# Fitting a minibinder to a thioredoxin surface

This site on thioredoxin from Amygdalobacter posed a mixed chemical problem. A binder had to cover nonpolar side chains on a helix and an adjoining loop while accommodating nearby charges and the polar backbone of a strand, groups that are costly to take out of water without a partner. All structures and binding changes described here came from computational prediction, with nothing measured at the bench.

Target sequence: MTKSVEIDNENFQEVVANGTHLIELGGDGCSGCIALKPIVMDLLPKYPDVIYHNVVVTHRTSEICHRYEIDRIPALLVIHNGVLVASVKGFQPAEILDLWLEDVISKLK

Starting binder: PSEFYEEFGFSEEEITEEEFEDMMEYLKEVLGGASDEEVYYFMKNNPDFRQNLPYYRKLIRRRRRQQ

Predicted structure:
Amino acid sequence: MTKSVEIDNENFQEVVANGTHLIELGGDGCSGCIALKPIVMDLLPKYPDVIYHNVVVTHRTSEICHRYEIDRIPALLVIHNGVLVASVKGFQPAEILDLWLEDVISKLK
Amino acid sequence: PSEFYEEFGFSEEEITEEEFEDMMEYLKEVLGGASDEEVYYFMKNNPDFRQNLPYYRKLIRRRRRQQ
């Protein structure tokens, strides 16, 4: 399981420029976000090469939401070498996210 | 229920009505015993639910084989 530098509007593009990144967008007072986090943490060991970022949506991170048209939380973004390759907006059950993430990662080279 | 299925306008290739009903039951279980209406609004208010239908179908088919 890998954590990396804290992402914000200023460093986002540089941070995700290389490698495969899973961005979890959340915030305080979000019940779906609370439910999603343990699900994601349970899935991450299957993907040791994926760099995980837990991002709280604030004014310092809001440009990430604008760039990818994220209008609700929780949300998951998969960015590979600086390019958004998949996203899921809203809560999804663990088994669905497992299948989704497996499919997304398997299609990367 | 069948009226919820019709409201989404799914094609049969996307998800059959039988598969939709099984998916509703699955979601009721995993959302902590939610009602039909609560599951309906989960699907309605979740913009990427339709994108994930292939994963729901795969899961439902897997569960049927394991019974």

The target presented S87, V88 and K89 on a strand, R72 and G90 to P93 in loops, and E95, I96, L99, W100 and D103 on a helix. The binder's second helix lay against P93 and F91, its third reached F91, the following loop met R72 and the strand, and its fourth helix ran along the target's helix. Below, residues numbered up to 67 are the binder's, and higher numbers are the target's. Each variant was made from the parent sequence, the best design up to that point.

## N46R + P47V + D48Y + Y55H

In the N46R + P47V + D48Y + Y55H variant, predicted binding was far weaker than in the parent sequence. No reliable pose emerged. Binder N46 and D48 had hydrogen-bonded to the target backbone at F91 and K89, and much larger residues may not have fitted so close to the main chain.

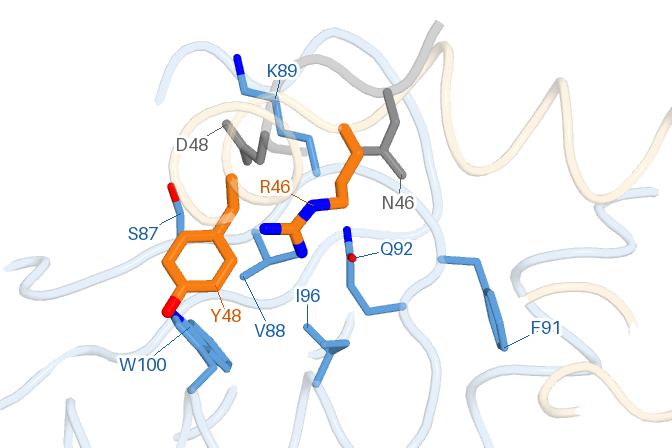
D48Y and N46R near target V88, K89, F91 and Q92, with old side chains gray, new ones orange and target residues blue. Each close-up shows one of several predicted models, with close polar atoms joined by dashes; the description keeps to bonds found in a majority of the models.

## F42D + D48E + Y55L

With F42D + D48E + Y55L, the binder was predicted to hold the target far less tightly, and its placement was uncertain. Binder F42 had rested on target F91, and Y55 had spanned I96, L99, W100 and D103. Losing both rings, one of them to a charge, probably removed useful nonpolar contact.

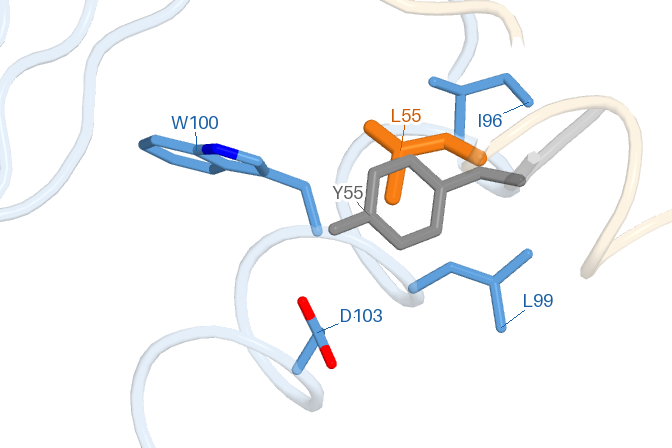
Y55L beside target I96, L99, W100 and D103.

## Y26N + F42Y + N46H + K58Y

Modelled binding with Y26N + F42Y + N46H + K58Y fell steeply. Binder Y26 had covered target P93 and hydrogen-bonded to E95, a reach that asparagine would struggle to match. Without a trustworthy complex, however, the effects of the individual mutations could not be separated.

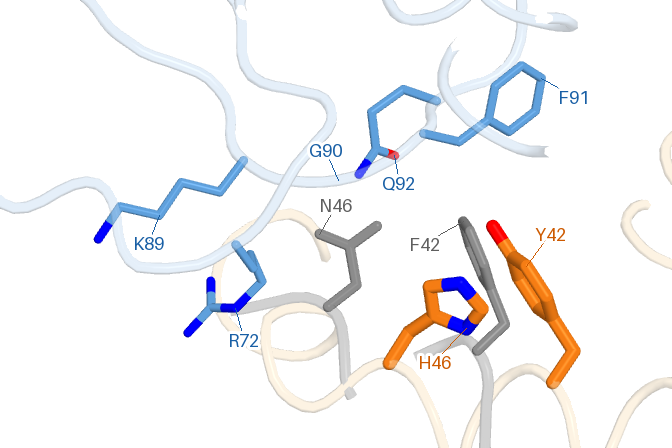
N46H and F42Y near target G90, F91 and Q92.

## Y26R + N46L + N52Q + Y55R

The prediction placed Y26R + N46L + N52Q + Y55R far below the parent sequence, with no dependable docking. Arginines replaced rings that had covered target P93 and the helix around L99, while leucine could not reproduce the side-chain hydrogen bonding of binder N46. Any of these could have contributed.

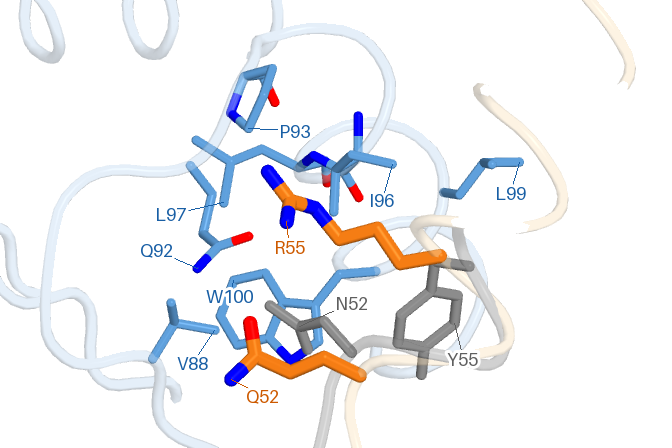
Y55R and N52Q near target Q92, I96, L99 and W100, with the variant laid onto the earlier design's pose.

## L31F + N46Q + P47L + K58L

The L31F + N46Q + P47L + K58L variant had weaker predicted binding than the parent sequence. Binder Q46 only grazed target G90 and F91, and L47 lay against F91 and Q92, where proline had met R72 and K89. F31 and F42 lost hold of F91, and D48 lost its bond to the K89 backbone. L58 still touched L99, so the loop seemed to have slipped more than the fourth helix.

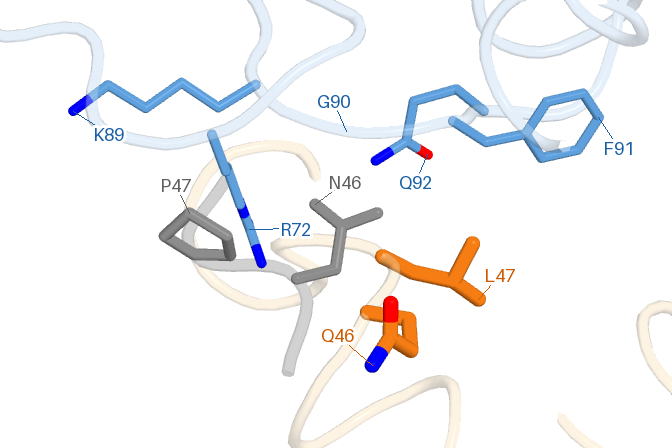
N46Q and P47L among target R72, K89, F91 and Q92.

## L31Y + P47R + L59I

With L31Y + P47R + L59I, the modelled binder gripped much less tightly. Proline had lain against target R72, and arginine put a second positive charge there, a likely source of repulsion. Binder Y31 kept contact with F91 but F42 lost it, while I59 touched E95 and L99 in place of E95 and I96.

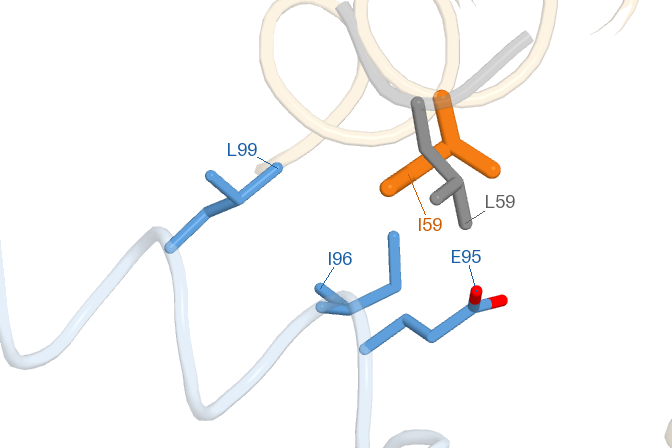
L59I beside target E95, I96 and L99.

## D48L + Y56R + L59V

Computed binding dropped sharply with D48L + Y56R + L59V, and the binder found no convincing position. Leucine offered no polar side chain to the target's K89 backbone. Binder Y56 and L59 had both touched I96, which a charged arginine and a shorter valine would probably cover less well.

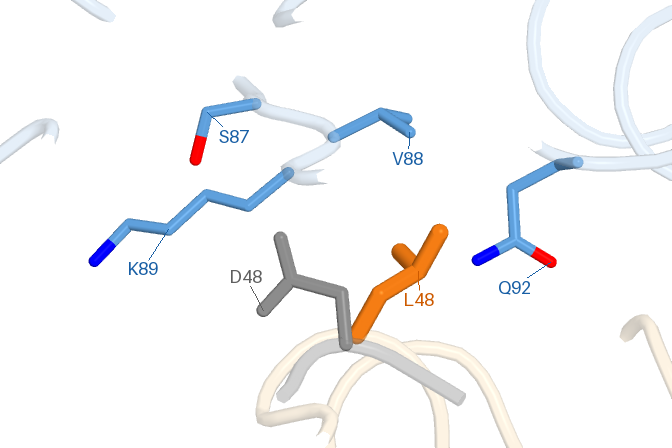
D48L beside target S87, V88, K89 and Q92.

## V30E + Q51E + Y56F + R62F

V30E + Q51E + Y56F + R62F ranked far below the parent sequence in predicted binding and gave no credible pose. Acids replaced binder V30, on nonpolar target P93, and Q51, which had bonded to the S87 backbone. Y56F removed a hydroxyl near Q92, whereas R62 had only brushed L99. No single cause stood out.

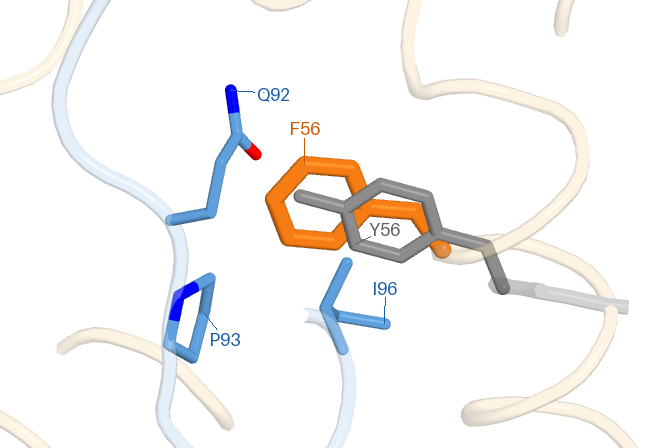
Y56F near target Q92, P93 and I96.

## F49Y + N52F + Y56V

In the F49Y + N52F + Y56V variant, binding was expected to be far weaker, and the complex was poorly defined. Binder N52 and Y56 had each hydrogen-bonded to target Q92 and touched I96, while F49 scarcely reached Q92. Neither F52 nor V56 could supply those bonds, and a rigid ring at 52 may have been hard to accommodate.

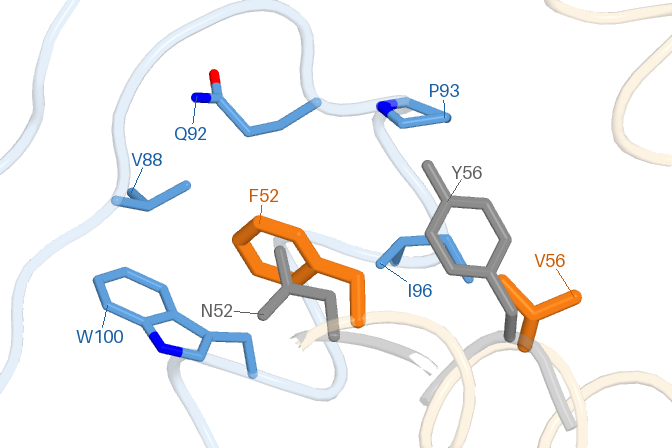
N52F and Y56V near target V88, Q92, I96 and W100.

## N46M + P47N + Q51F

With N46M + P47N + Q51F, the predicted association was much looser. Binder N47 took over the hydrogen bonds to the target's F91 backbone and Q92, leaving M46 at the fringe. F51 lost the link to S87, and D48 left V88 and K89. The loop had apparently shifted by one residue and let go of the strand, although L59 gained contact with L99.

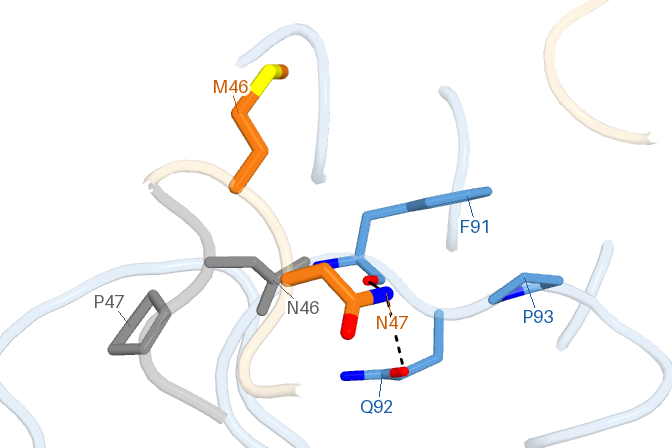
N46M and P47N near target F91, Q92 and P93, with the old binder laid onto the new pose.

## F42Y

Predicted binding went up with F42Y alone. The binder's ring stayed on target F91 and gained a hydrogen bond to that residue's backbone. The added hydroxyl presumably satisfied a main-chain group without sacrificing aromatic contact, outweighing the loss of the N46 and Y56 bonds to Q92 and of K58's contact with L99. F42Y was carried forward, and its earlier appearance in a poor variant showed how companion mutations can hide a gain.

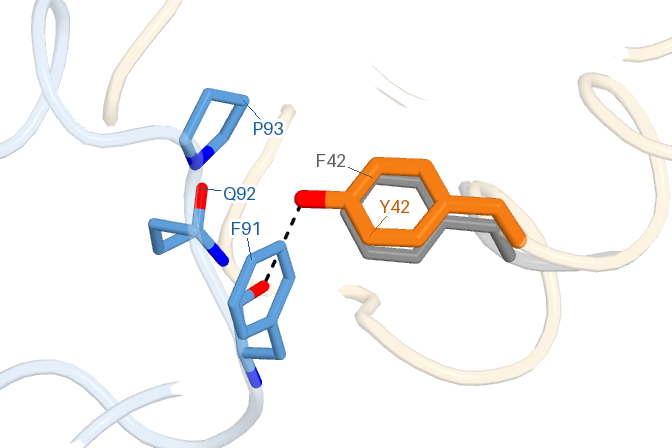
F42Y beside target F91, Q92 and P93.

## Y55F

The calculation placed Y55F about level with the parent sequence. Phenylalanine kept the contacts with target I96, L99, W100 and D103 but lost the hydrogen bond to D103, while binder L31 settled onto F91. The ring therefore seemed to matter more than the hydroxyl. The parent sequence kept Y55.

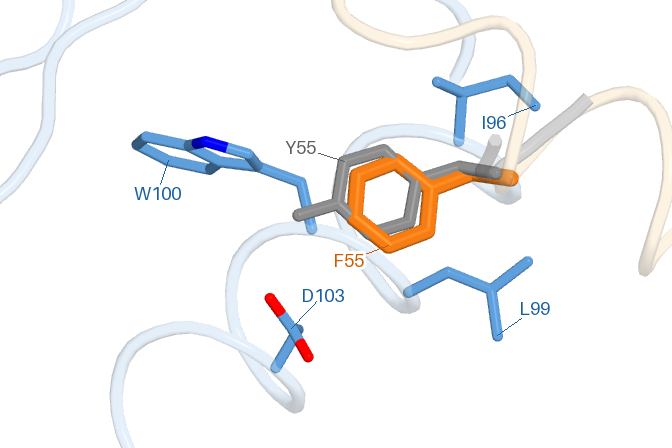
Y55F against target I96, L99, W100 and D103.

## L59F

In the L59F variant, modelled binding was weaker than in the parent sequence. The ring touched target E95, as leucine had. Binder Y42 lost its packing on F91, N46 on G90 and Y55 on I96, despite gains by L31 on F91, N46 on Q92 and K58 on L99. The new side chain may have nudged the binder out of its best fit.

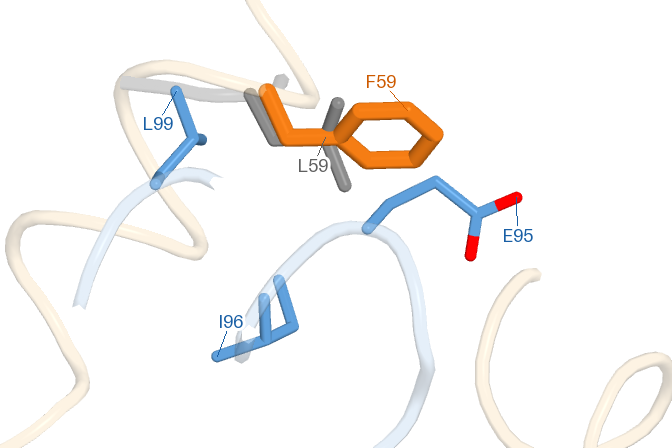
L59F beside target E95, I96 and L99.

## L59M

With L59M, the binder was predicted to bind less tightly. Methionine reached target I96 as well as E95, and binder L31 and K58 gained contacts, while N46 lost its contact with G90. These changes did not explain the decline, though the results for both single mutations suggested that leucine's shape suited position 59.

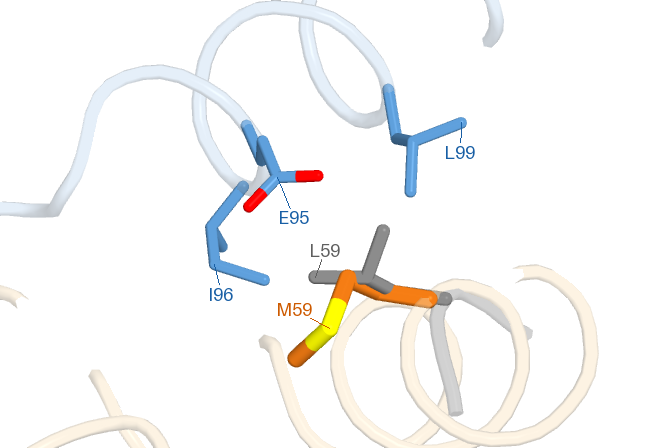
L59M beside target E95, I96 and L99.

## Y26Q + L31K + Y42F

Expected binding plunged with Y26Q + L31K + Y42F, and no pose could be trusted. Y42F removed the helpful hydroxyl, but the starting binder had docked without it. That pointed to the loss of Y26's ring from target P93 and I96, or to the new charge at position 31 near F91.

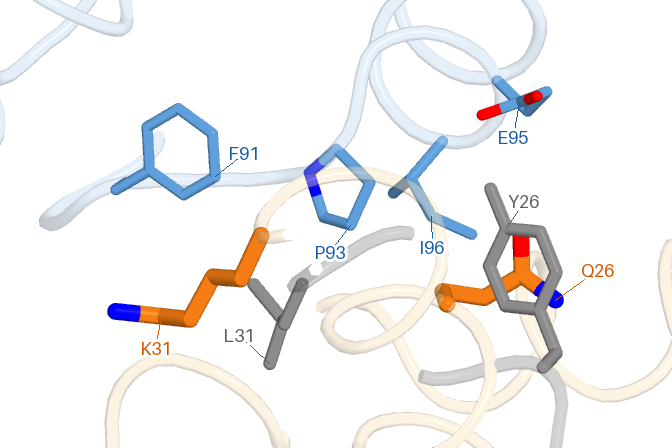
Y26Q and L31K near target F91, P93, E95 and I96.

## E13K + D48S + N52M

The prediction put E13K + D48S + N52M above the parent sequence. Binder M52 gave up asparagine's hydrogen bond to target Q92 but nestled among V88, Q92, I96 and W100. S48 preserved aspartate's contacts, including the bond to the K89 backbone, and position 13 remained away from the target. N46 regained its bond to Q92, while Y55 lost contact with I96.

A flexible nonpolar chain filling the space between the target's strand and helix was the most plausible reason for the gain, although no variant isolated it. All three mutations joined F42Y in the parent sequence.

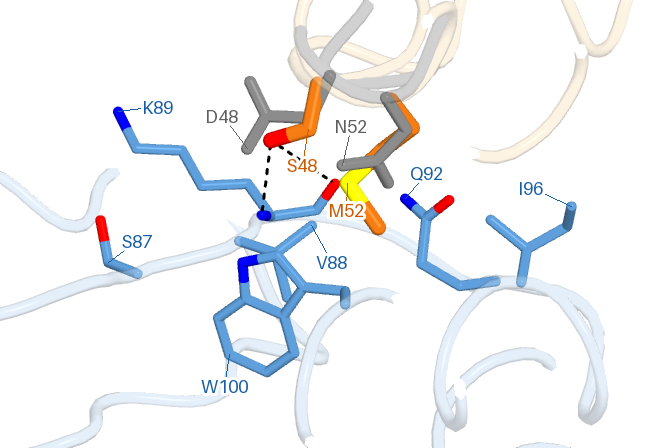
N52M and D48S among target V88, K89, Q92, I96 and W100.

## Y26F + N46L + P47R + L59T

The Y26F + N46L + P47R + L59T variant showed far weaker computed binding. Binder F26 kept target I96 but lost P93 and the bond to E95, L46 lost the bonds to F91 and Q92, and T59 no longer reached I96. R47 formed a salt bridge with D71 but again sat near R72. Neither that bridge nor a new one between binder R63 and E95 was enough to compensate.

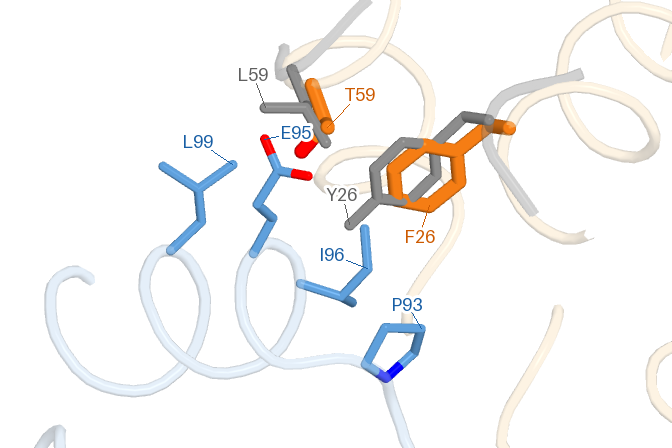
Y26F and L59T near target P93, E95, I96 and L99.

## P1S + E18D + V30A + Y55F

With P1S + E18D + V30A + Y55F, the binder was predicted to bind more tightly. Positions 1 and 18 made no lasting target contact, A30 stayed on target P93, and F55 stayed on L99, W100 and D103. The hydrogen bond to D103 disappeared, as did one from binder N45 to R72. The contacts did not explain the improvement, and Y55F alone had been neutral in an earlier parent sequence. All four mutations were carried forward.

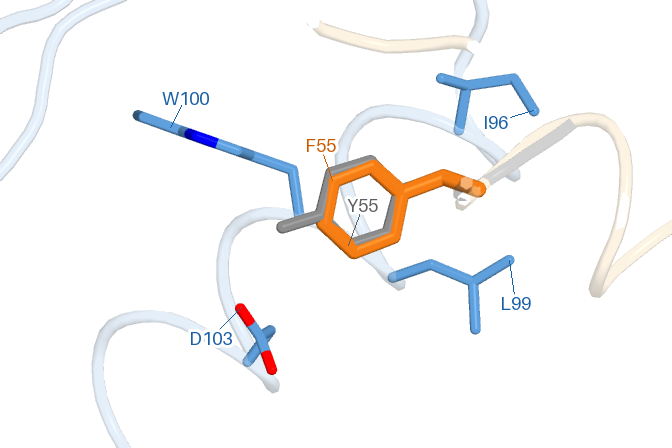
Y55F beside target I96, L99, W100 and D103.

## Y26L + S48M + Q51S

Predicted binding fell a long way with Y26L + S48M + Q51S. Binder L26 lost tyrosine's hold on target P93, E95 and I96. M48 touched K89 but lost V88 and the backbone bond, and S51 was apparently too short to reach S87. Attachments on both sides of the site had gone, and new links from Y56 to Q92 and R63 to E95 did not make up for them.

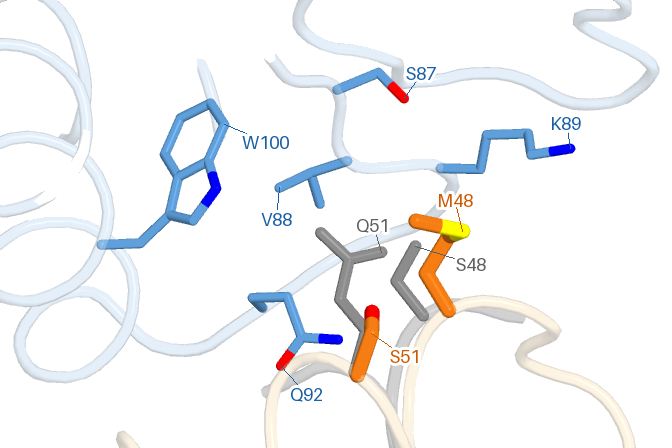
S48M and Q51S near target S87, V88 and K89.

## The best design and what the target wants

The best design carried P1S + E13K + E18D + V30A + F42Y + D48S + N52M + Y55F. Its predicted binding was far better than that of the starting binder, and its interface was modelled with confidence.

Final binder: SSEFYEEFGFSEKEITEDEFEDMMEYLKEALGGASDEEVYYYMKNNPSFRQMLPFYRKLIRRRRRQQ

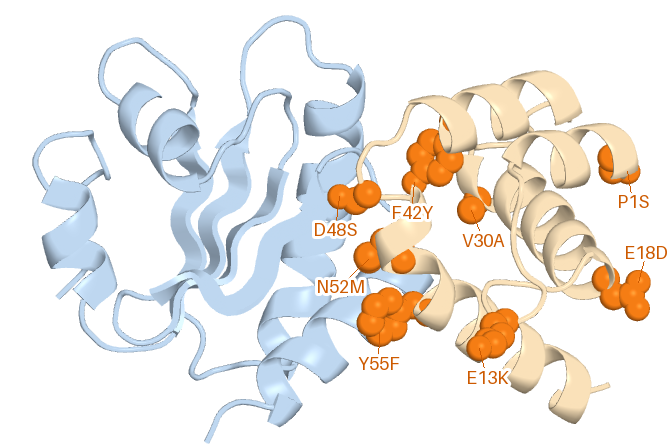
The whole final complex, with the target pale blue, the binder pale orange and side chains that differ from the start shown as orange spheres.

The predictions favored polar partners for the target's backbone. The clearest case was tyrosine at binder position 42, which both covered F91 and bonded to its main chain. The best designs also kept N46 against F91 and Q92, serine or aspartate at 48 against K89, Q51 reaching S87, and P47 beside R72.

Over the nonpolar surface, they favored methionine at 52 between V88, I96 and W100, an aromatic ring at 55 on L99 and W100, with its hydroxyl optional, and leucine at 59 beside E95 and I96. Y26 combined cover of P93 with a bond to E95, supported by alanine or valine at 30 on P93, L31 on F91 and Y56 on I96.

The predictions argued against arginine at 47 next to target R72, bulky replacements at 46 and 48, loss of the rings at 26, 42 or 55, and phenylalanine or methionine at 59. Only positions 42, 55 and 59 were mutated alone, so the other preferences remained inferences from combined changes.